Mutations in a minibinder against a bacterial DUF5615 domain-containing protein

Target sequence: MKILLDENLPESLVPELRRAGHEATSINRLRLKGTKNGTLYREVAHAYDIFFTKDAGFARSVRLMKLSSSTAVKVLRVALQQDTADIFVPKFMETFIDSDFSRYKTGDDWP

Starting binder sequence: DRRRAEREVRREARELFRALQRIASGGAPRDELLRRLRDVERAVEERLEKYPDPRAQRALRRLQFLVFIAMAKVERRQ

A model of the two together, with the target as the first chain:
């Protein structure tokens, strides 16, 4: 899958997701490459499979849009407990590997 | 004043979101849906220029993202 991490998720998730066989990056890495916000969000909407975010308000807005299941990107709100990266990253990856993402609708809490 | 600007941004963002919801739920032809979504995109861009405050920028960028998601969905319709 092609995965984008929102800016408040630990950056060390990117190499972990890549090791797990996914094409992954973060908003922070795209901005460091000079990608402008307007271009960034247009590309993500069309080219990415999953956008992981901690922004509950955004995820709610996605649900309220009532977009059909054929949306281009699946927005998932990361509901894992806040913790230091040393604890959070292994938990995220354990949960990710065990997940069936076909069960999730855009705007859902994950897990 | 700053409080007035903050209230105005929230009101405008809410109105634009509601417009986006109506477009997303509508049964209009693909080309008409895209035209309406481009109108909303332009309206969001105008507000991004009008309200430089970081909190306003963040809210408007998230709204911009929603518009692009809706556009992607409509463009994939055959």
């Amino acid at each position: 899958m092609k995965i984008l991490l929102d800016e408040n998720l630990p950056e060390s998730l990117v190499p972990e997701l890549r090791r797990a066989g996914h094409e992954a990056t973060s908003i922070n890495r795209l901005r460091l490459k000079g990608t402008k916000n307007g271009t960034l969000y247009r590309e993500v909407a069309h080219a990415y499979d999953i956008f992981f975010t901690k922004d509950a308000g955004f995820a709610r807005s996605v649900r309220l849009m009532k977009l059909s299941s054929s949306t281009a990107v699946k927005v998932l709100r990361v509901a894992l407990q806040q913790d230091t990266a040393d604890i959070f990253v292994p938990k995220f990856m354990e949960t990710f590997i065990d997940s069936d993402f076909s069960r999730y609708k855009t705007g859902d809490d994950w897990p | 004043d700053r409080r007035r600007a903050e209230r105005e941004v929230r009101r405008e963002a809410r109105e634009l979101f509601r417009a986006l919801q109506r477009i997303a739920s509508g049964g209009a032809p693909r080309d008409e849906l895209l035209r309406r979504l481009r109108d909303v995109e332009r309206a969001v861009e105008e507000r991004l220029e009008k309200y430089p405050d970081p909190r306003a920028q963040r809210a408007l960028r998230r709204l911009q993202f929603l518009v692009f998601i809706a556009m992607a969905k409509v463009e994939r319709r055959q």

All structures and effects on binding were computed predictions, with none measured in a laboratory.

1. I69V shortened a side chain on binder helix 3 that had packed against target L67 and V73. In this binder, the mutation was predicted to reduce binding, and it was dropped. V69 touched target A45 instead, suggesting that valine was too short to reach the same hydrophobic patch.

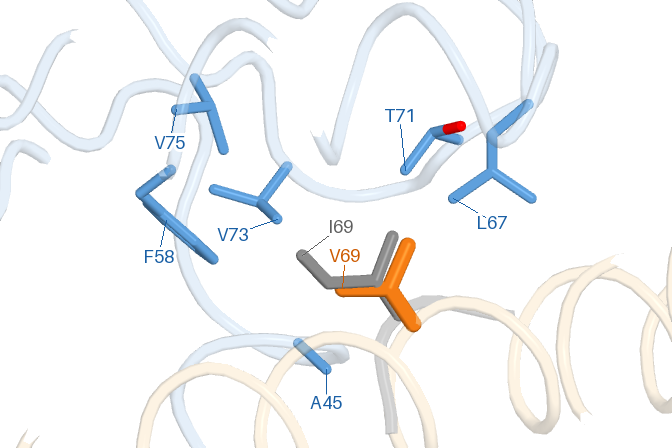
I69V near target A45, L67 and V73, with the old side chain gray, the new one orange and target residues blue. Throughout, dashed lines are the polar contacts of just the one model drawn; the text counts only contacts that most of the models share.

2. F68P replaced a helix 3 ring lying against target G38, Y41 and R42. The mutation amounted to a large downgrade in predicted binding and was discarded. P68 still touched target Y41 and R42, but binder R61 lost its packing and binder R62 its salt bridge to target D6. Proline, which lacks a backbone NH, probably distorted the helix.

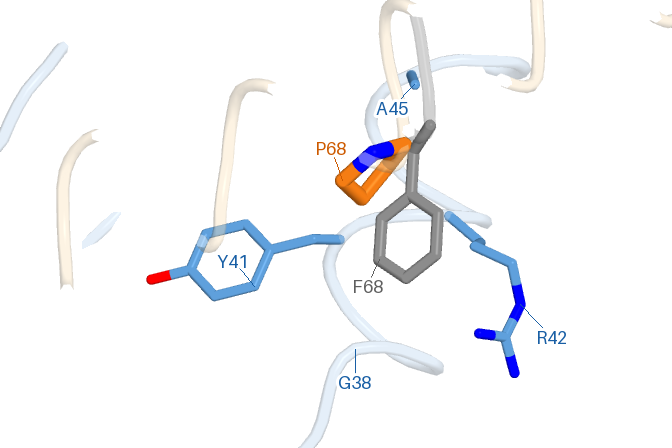
F68P near target G38, Y41 and R42.

3. F65Q, F68W and E75F were combined on helix 3. Binder F65 had packed against target Y41, V44, A45, F51 and F58, F68 against target G38, Y41 and R42, and E75 had hydrogen-bonded to target H46. Computationally, this mutant bound far less favorably than the best design so far. W68 kept the old contacts and F75 packed on target H46, but Q65 touched only target F58. A polar amide in that hydrophobic pocket was a plausible, though not isolated, cause.

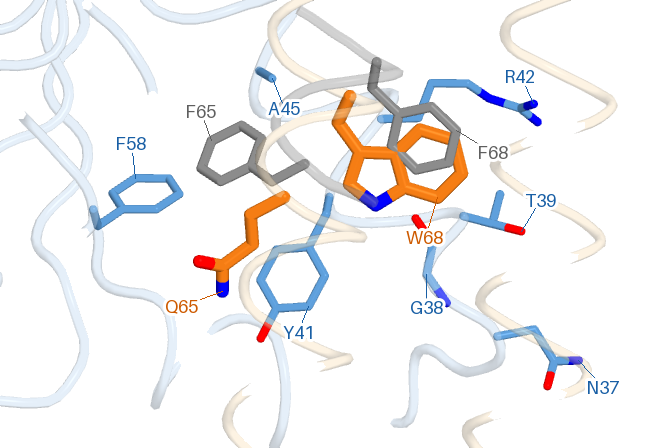
F65Q and F68W near target Y41, R42 and F58.

4. R58Y removed a helix 3 arginine that formed salt bridges with target E7 and D55. The resulting mutant was a tighter predicted binder and became the best design so far. Y58 hydrogen-bonded to target D55. Exchanging two salt bridges for this bond did not obviously explain the gain, although a more rigid, uncharged side chain may have been cheaper to bury.

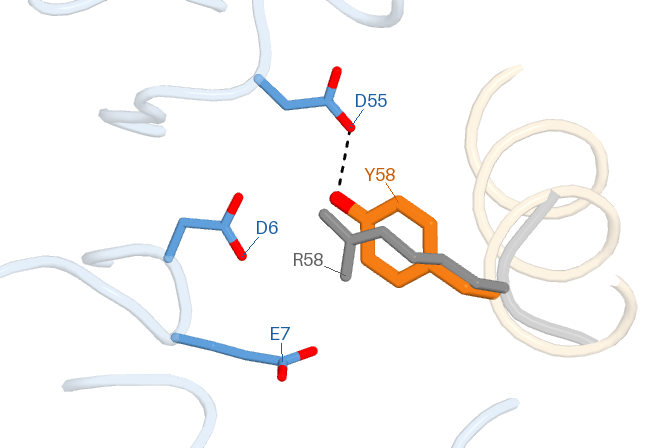
R58Y near target D6, E7 and D55.

5. E41K, L66A and F68W altered the binder's helix 2 salt bridge to target R42, a leucine against target F58, S61, V62 and M65, and the ring beside target Y41. The model estimated that they diminished binding, and none was kept. K41 had no steady contact, A66 reached only target M65, and W68 lost target G38. Both the charge reversal and the reduced hydrophobic packing could have contributed.

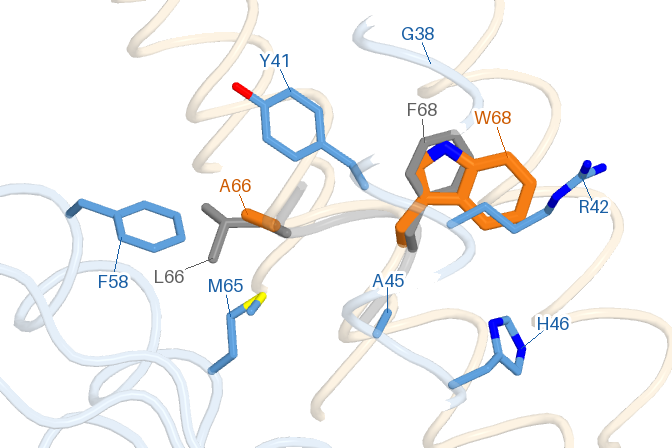
L66A and F68W near target Y41, R42, F58 and M65.

6. A5E changed a helix 1 position without steady target contact, F68A removed the ring against target G38, Y41 and R42, and R76A removed hydrogen bonds to the backbone of target H46 and T71. The modelled interaction gained strength, and all three were carried forward. A68 still touched target Y41 and R42, A76 touched target T71, and binder Q64 now packed on target Y41. The ring was apparently dispensable, and helix-favoring alanines may have helped, but no mutation could be credited alone.

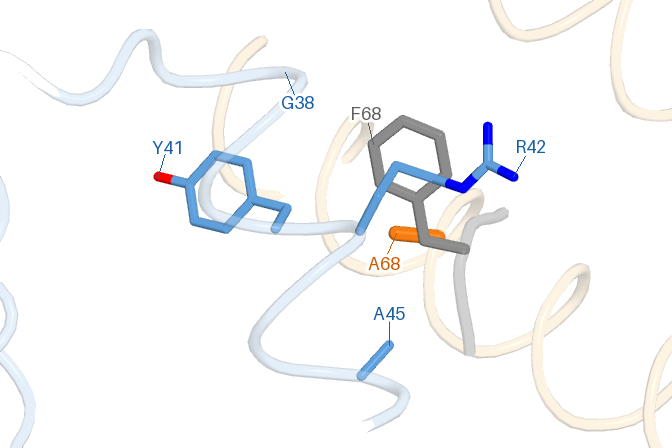
F68A near target G38, Y41 and R42.

7. R62Q replaced a helix 3 arginine that formed salt bridges with target D6 and D55 and packed on target F58. In this binder, it sharply reduced predicted binding and was set aside. Q62 retained the packing and hydrogen-bonded to target D55, which in these surroundings apparently could not make up for the lost charge pairing.

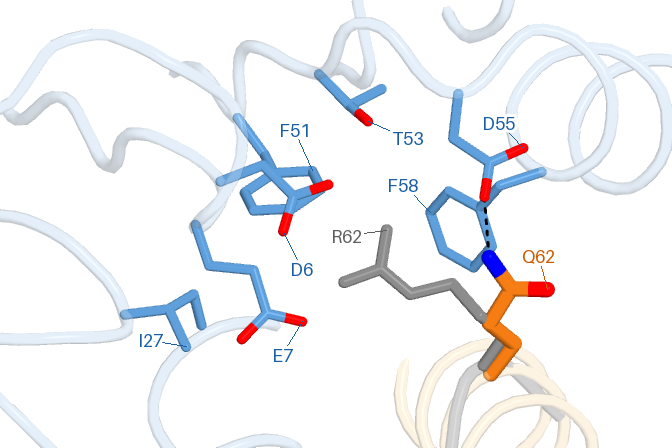
R62Q near target D6, D55 and F58.

8. D1S, Q21L and I69L changed the binder's free N-terminal residue, a helix 1 glutamine hydrogen-bonded to the backbone of target L64, and the isoleucine against target V73. The set was an upgrade to predicted binding and was retained. L21 packed on target L64 and M65, L69 on target A45 and L67, and binder R61 gained a salt bridge to target E7. Broader hydrophobic coverage was a likely contributor.

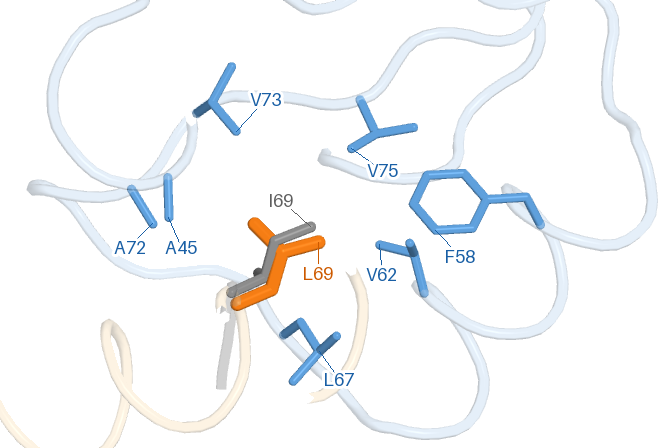
I69L near target A45, L67 and V73.

9. E46A removed a charge on binder helix 2 that had no steady target contact. Computationally, the mutant bound comparably to the best design so far, which stayed in place. A46 likewise made no lasting contact, consistent with a position outside the interface.

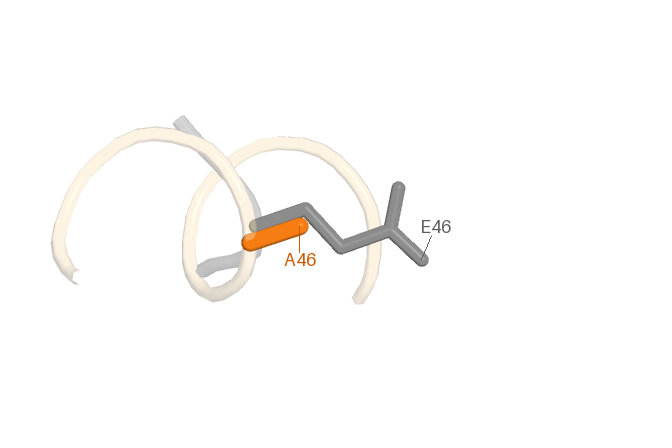
E46A, with no target residue close enough to be drawn.

10. L20F, A70Q and A76L enlarged three binder side chains. L20 had packed on target M65, A70 had grazed target M65 and L67, and A76 had lain loosely against target S69 and T71. The result was a looser predicted binder and was not kept. F20 and Q70 packed on target M65 and L76 on target T71, but binder F17, L21 and R61 each lost a contact. The added bulk may have displaced existing packing.

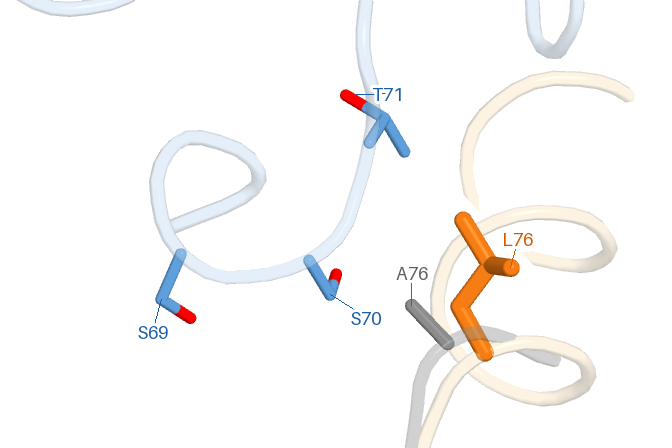
A76L near target S69, S70 and T71.

11. R62Y replaced the binder arginine paired with target D6 and D55. The model estimated that it diminished binding, so arginine stayed. Y62 hydrogen-bonded to target D6 and packed on target D6, D55 and F58. As with glutamine alone, a neutral side chain seemed an incomplete substitute for the salt bridges.

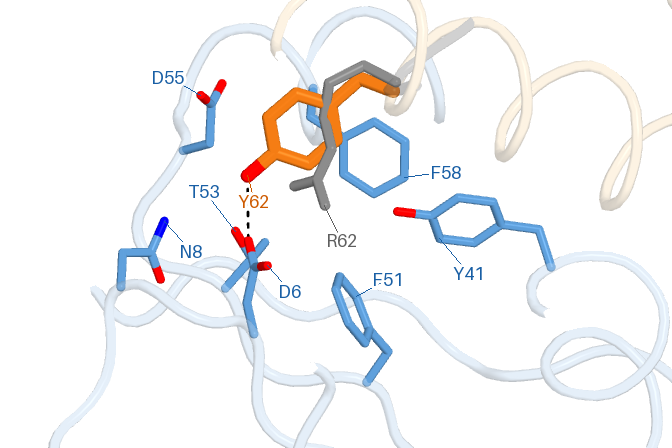
R62Y near target D6, D55 and F58.

12. Q64V, F65M and L69M changed the middle of helix 3, where Q64 touched target Y41, F65 packed on target Y41, V44, F51 and F58, and L69 on target A45 and L67. The modelled interaction lost strength, and the mutant was dropped. V64 and M65 of the binder kept the same partners, while M69 touched target L67, V73 and V75. The contacts offered little explanation, though flexible methionines and a β-branched valine may have suited the helical interface less well.

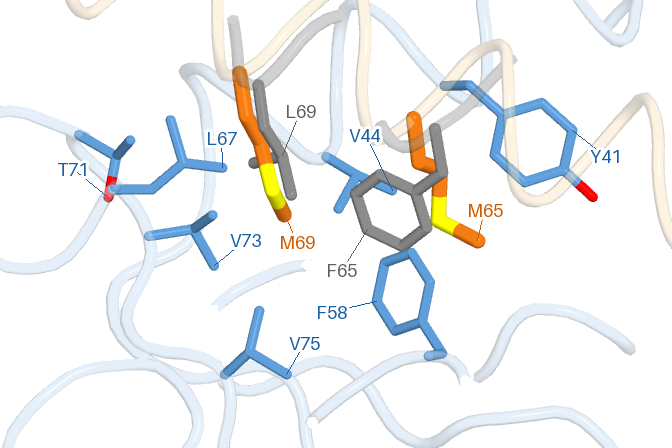
F65M and L69M near target Y41, V44, F58, L67 and V73.

13. A24L, R62Q and Q64M replaced a helix 1 alanine that just reached target M65, the arginine paired with target D6 and D55, and the glutamine against target Y41. In this binder, they boosted predicted binding and were all carried forward. L24 packed on target M65, M64 spread across target N37, G38 and Y41, and both Q62 and binder Y58 hydrogen-bonded to target D6. Since R62Q alone had been very unfavorable, the added packing may have outweighed its cost, or the changed surroundings may have suited glutamine better.

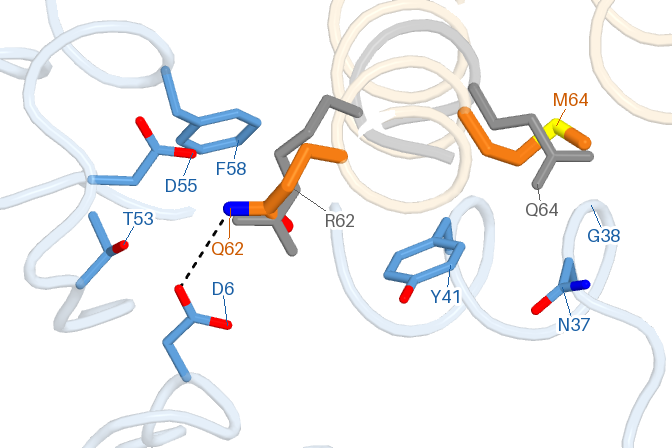
R62Q and Q64M near target D6, N37, Y41 and D55.

14. L21N, F65Y and L66F altered three hydrophobic binder residues: L21 against target M65, F65 in the pocket around target F51, and L66 against target F58, S61, V62 and M65. This was a large downgrade to predicted binding, and none was kept. N21 only brushed target M65, Y65 reached target I27 but lost V73, and F66 added target L67. Binder F17, L20 and E41 lost contacts. A buried hydroxyl, crowding and weaker helix 1 packing were all possible causes.

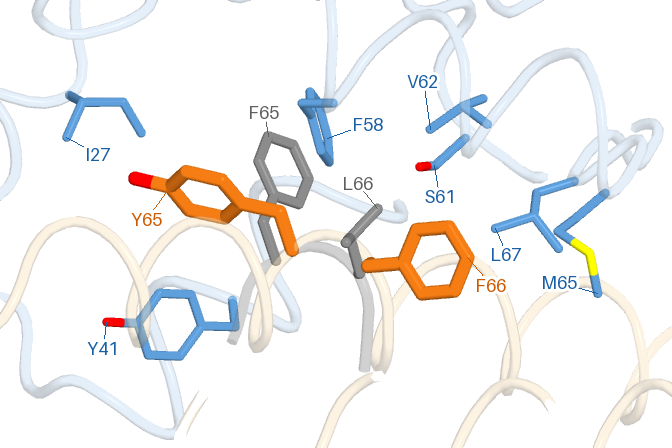
F65Y and L66F near target I27, Y41, F58 and M65.

15. R61E, L69Y and A70G changed helix 3. Binder R61 had paired with target E7, despite lying near positively charged target R31, L69 had packed on target A45 and L67, and A70 had grazed target M65. Computationally, the mutant bound far less favorably and was discarded. E61 paired with target R31, and Y69 reached deeper, hydrogen-bonding to target T106 and the V73 backbone, but binder Y58 lost packing on target D6 and D55. The larger ring may have shifted the helix, and glycine may have destabilized it.

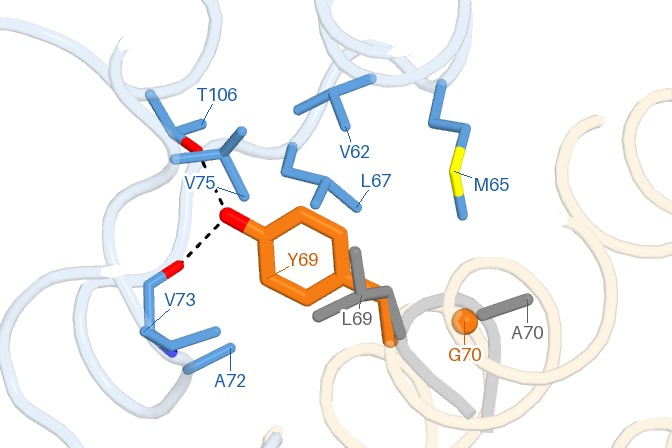
L69Y and A70G near target M65, L67, V73 and T106.

16. K73Q replaced a helix 3 lysine that packed on target L67 and hydrogen-bonded to the backbone of target M65 and K66. The mutant was predicted to bind about as tightly as the best design so far, and lysine was retained. Q73 kept the packing and hydrogen-bonded to target T71 and the S68 backbone, apparently an even exchange.

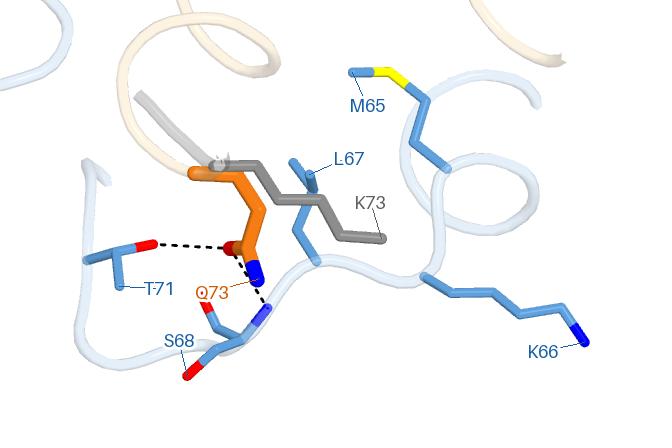
K73Q near target M65, K66, L67, S68 and T71.

17. R61Y, Q62K and A70Y replaced the binder arginine paired with target E7, the glutamine bonded to target D6, and the alanine near target M65. The model estimated that they greatly diminished binding, and they were dropped. Y61 packed on target R31, N37 and Y41, K62 formed salt bridges with target D6 and D55, and Y70 touched target L67. However, binder Y58 and M64 lost packing, suggesting that the restored charge pairing could not offset disruption from the new rings or the lost bridge to target E7.

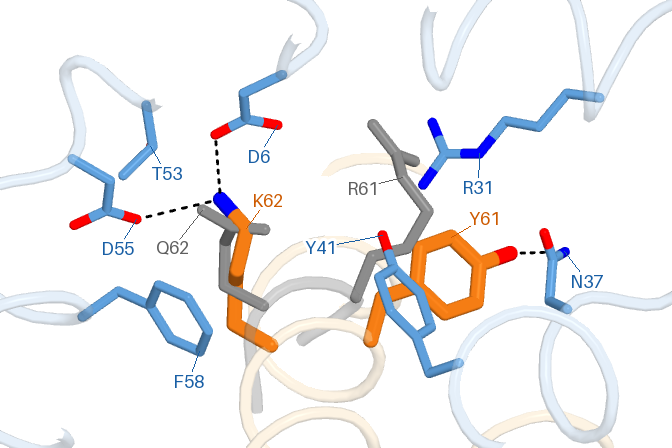
R61Y and Q62K near target D6, R31, Y41 and D55.

The best design overall was mutant 13, which carried D1S, A5E, Q21L, A24L, R58Y, R62Q, Q64M, F68A, I69L and R76A. Its modelled interface was confident, and its predicted binding was far better than that of the starting design.

Final binder sequence: SRRREEREVRREARELFRALLRILSGGAPRDELLRRLRDVERAVEERLEKYPDPRAQYALRQLMFLVALAMAKVEARQ

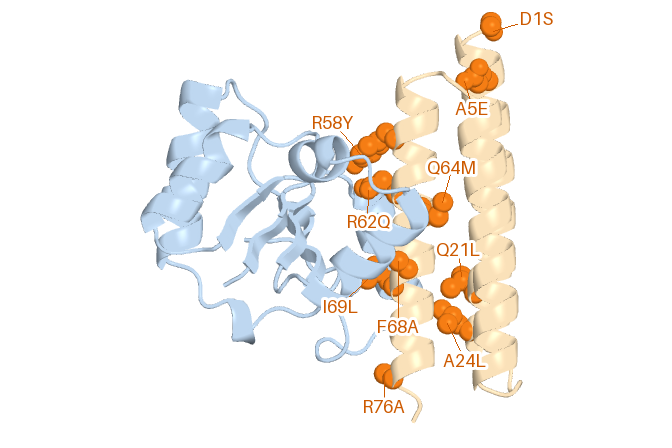
The final complex, with the target pale blue, the binder pale orange and side chains that differ from the start as orange spheres.

The predictions favored a hydrophobic face on binder helix 3: F65 in the pocket of target Y41, V44, F51, F58 and V73, flanked by L66, L69 and M64, with alanine sufficient at 68 and 70. On helix 1, they favored nonpolar F17, L20, L21 and L24 around target M65. Most of these preferences rested on combined mutations.

At the acidic target patch of D6, E7 and D55, the predictions favored tyrosine at binder position 58 and arginine at 61. Position 62 needed a hydrogen-bond donor, with arginine preferred in single substitutions and glutamine succeeding only alongside L24 and M64. Binder E41 and E75 supplied polar contacts to target R42 and H46, and position 73 accepted lysine or glutamine. The predictions argued against proline in helix 3 and valine at 69 and, less directly, against polar groups at 65, small or aromatic residues at 66, and added bulk at 70.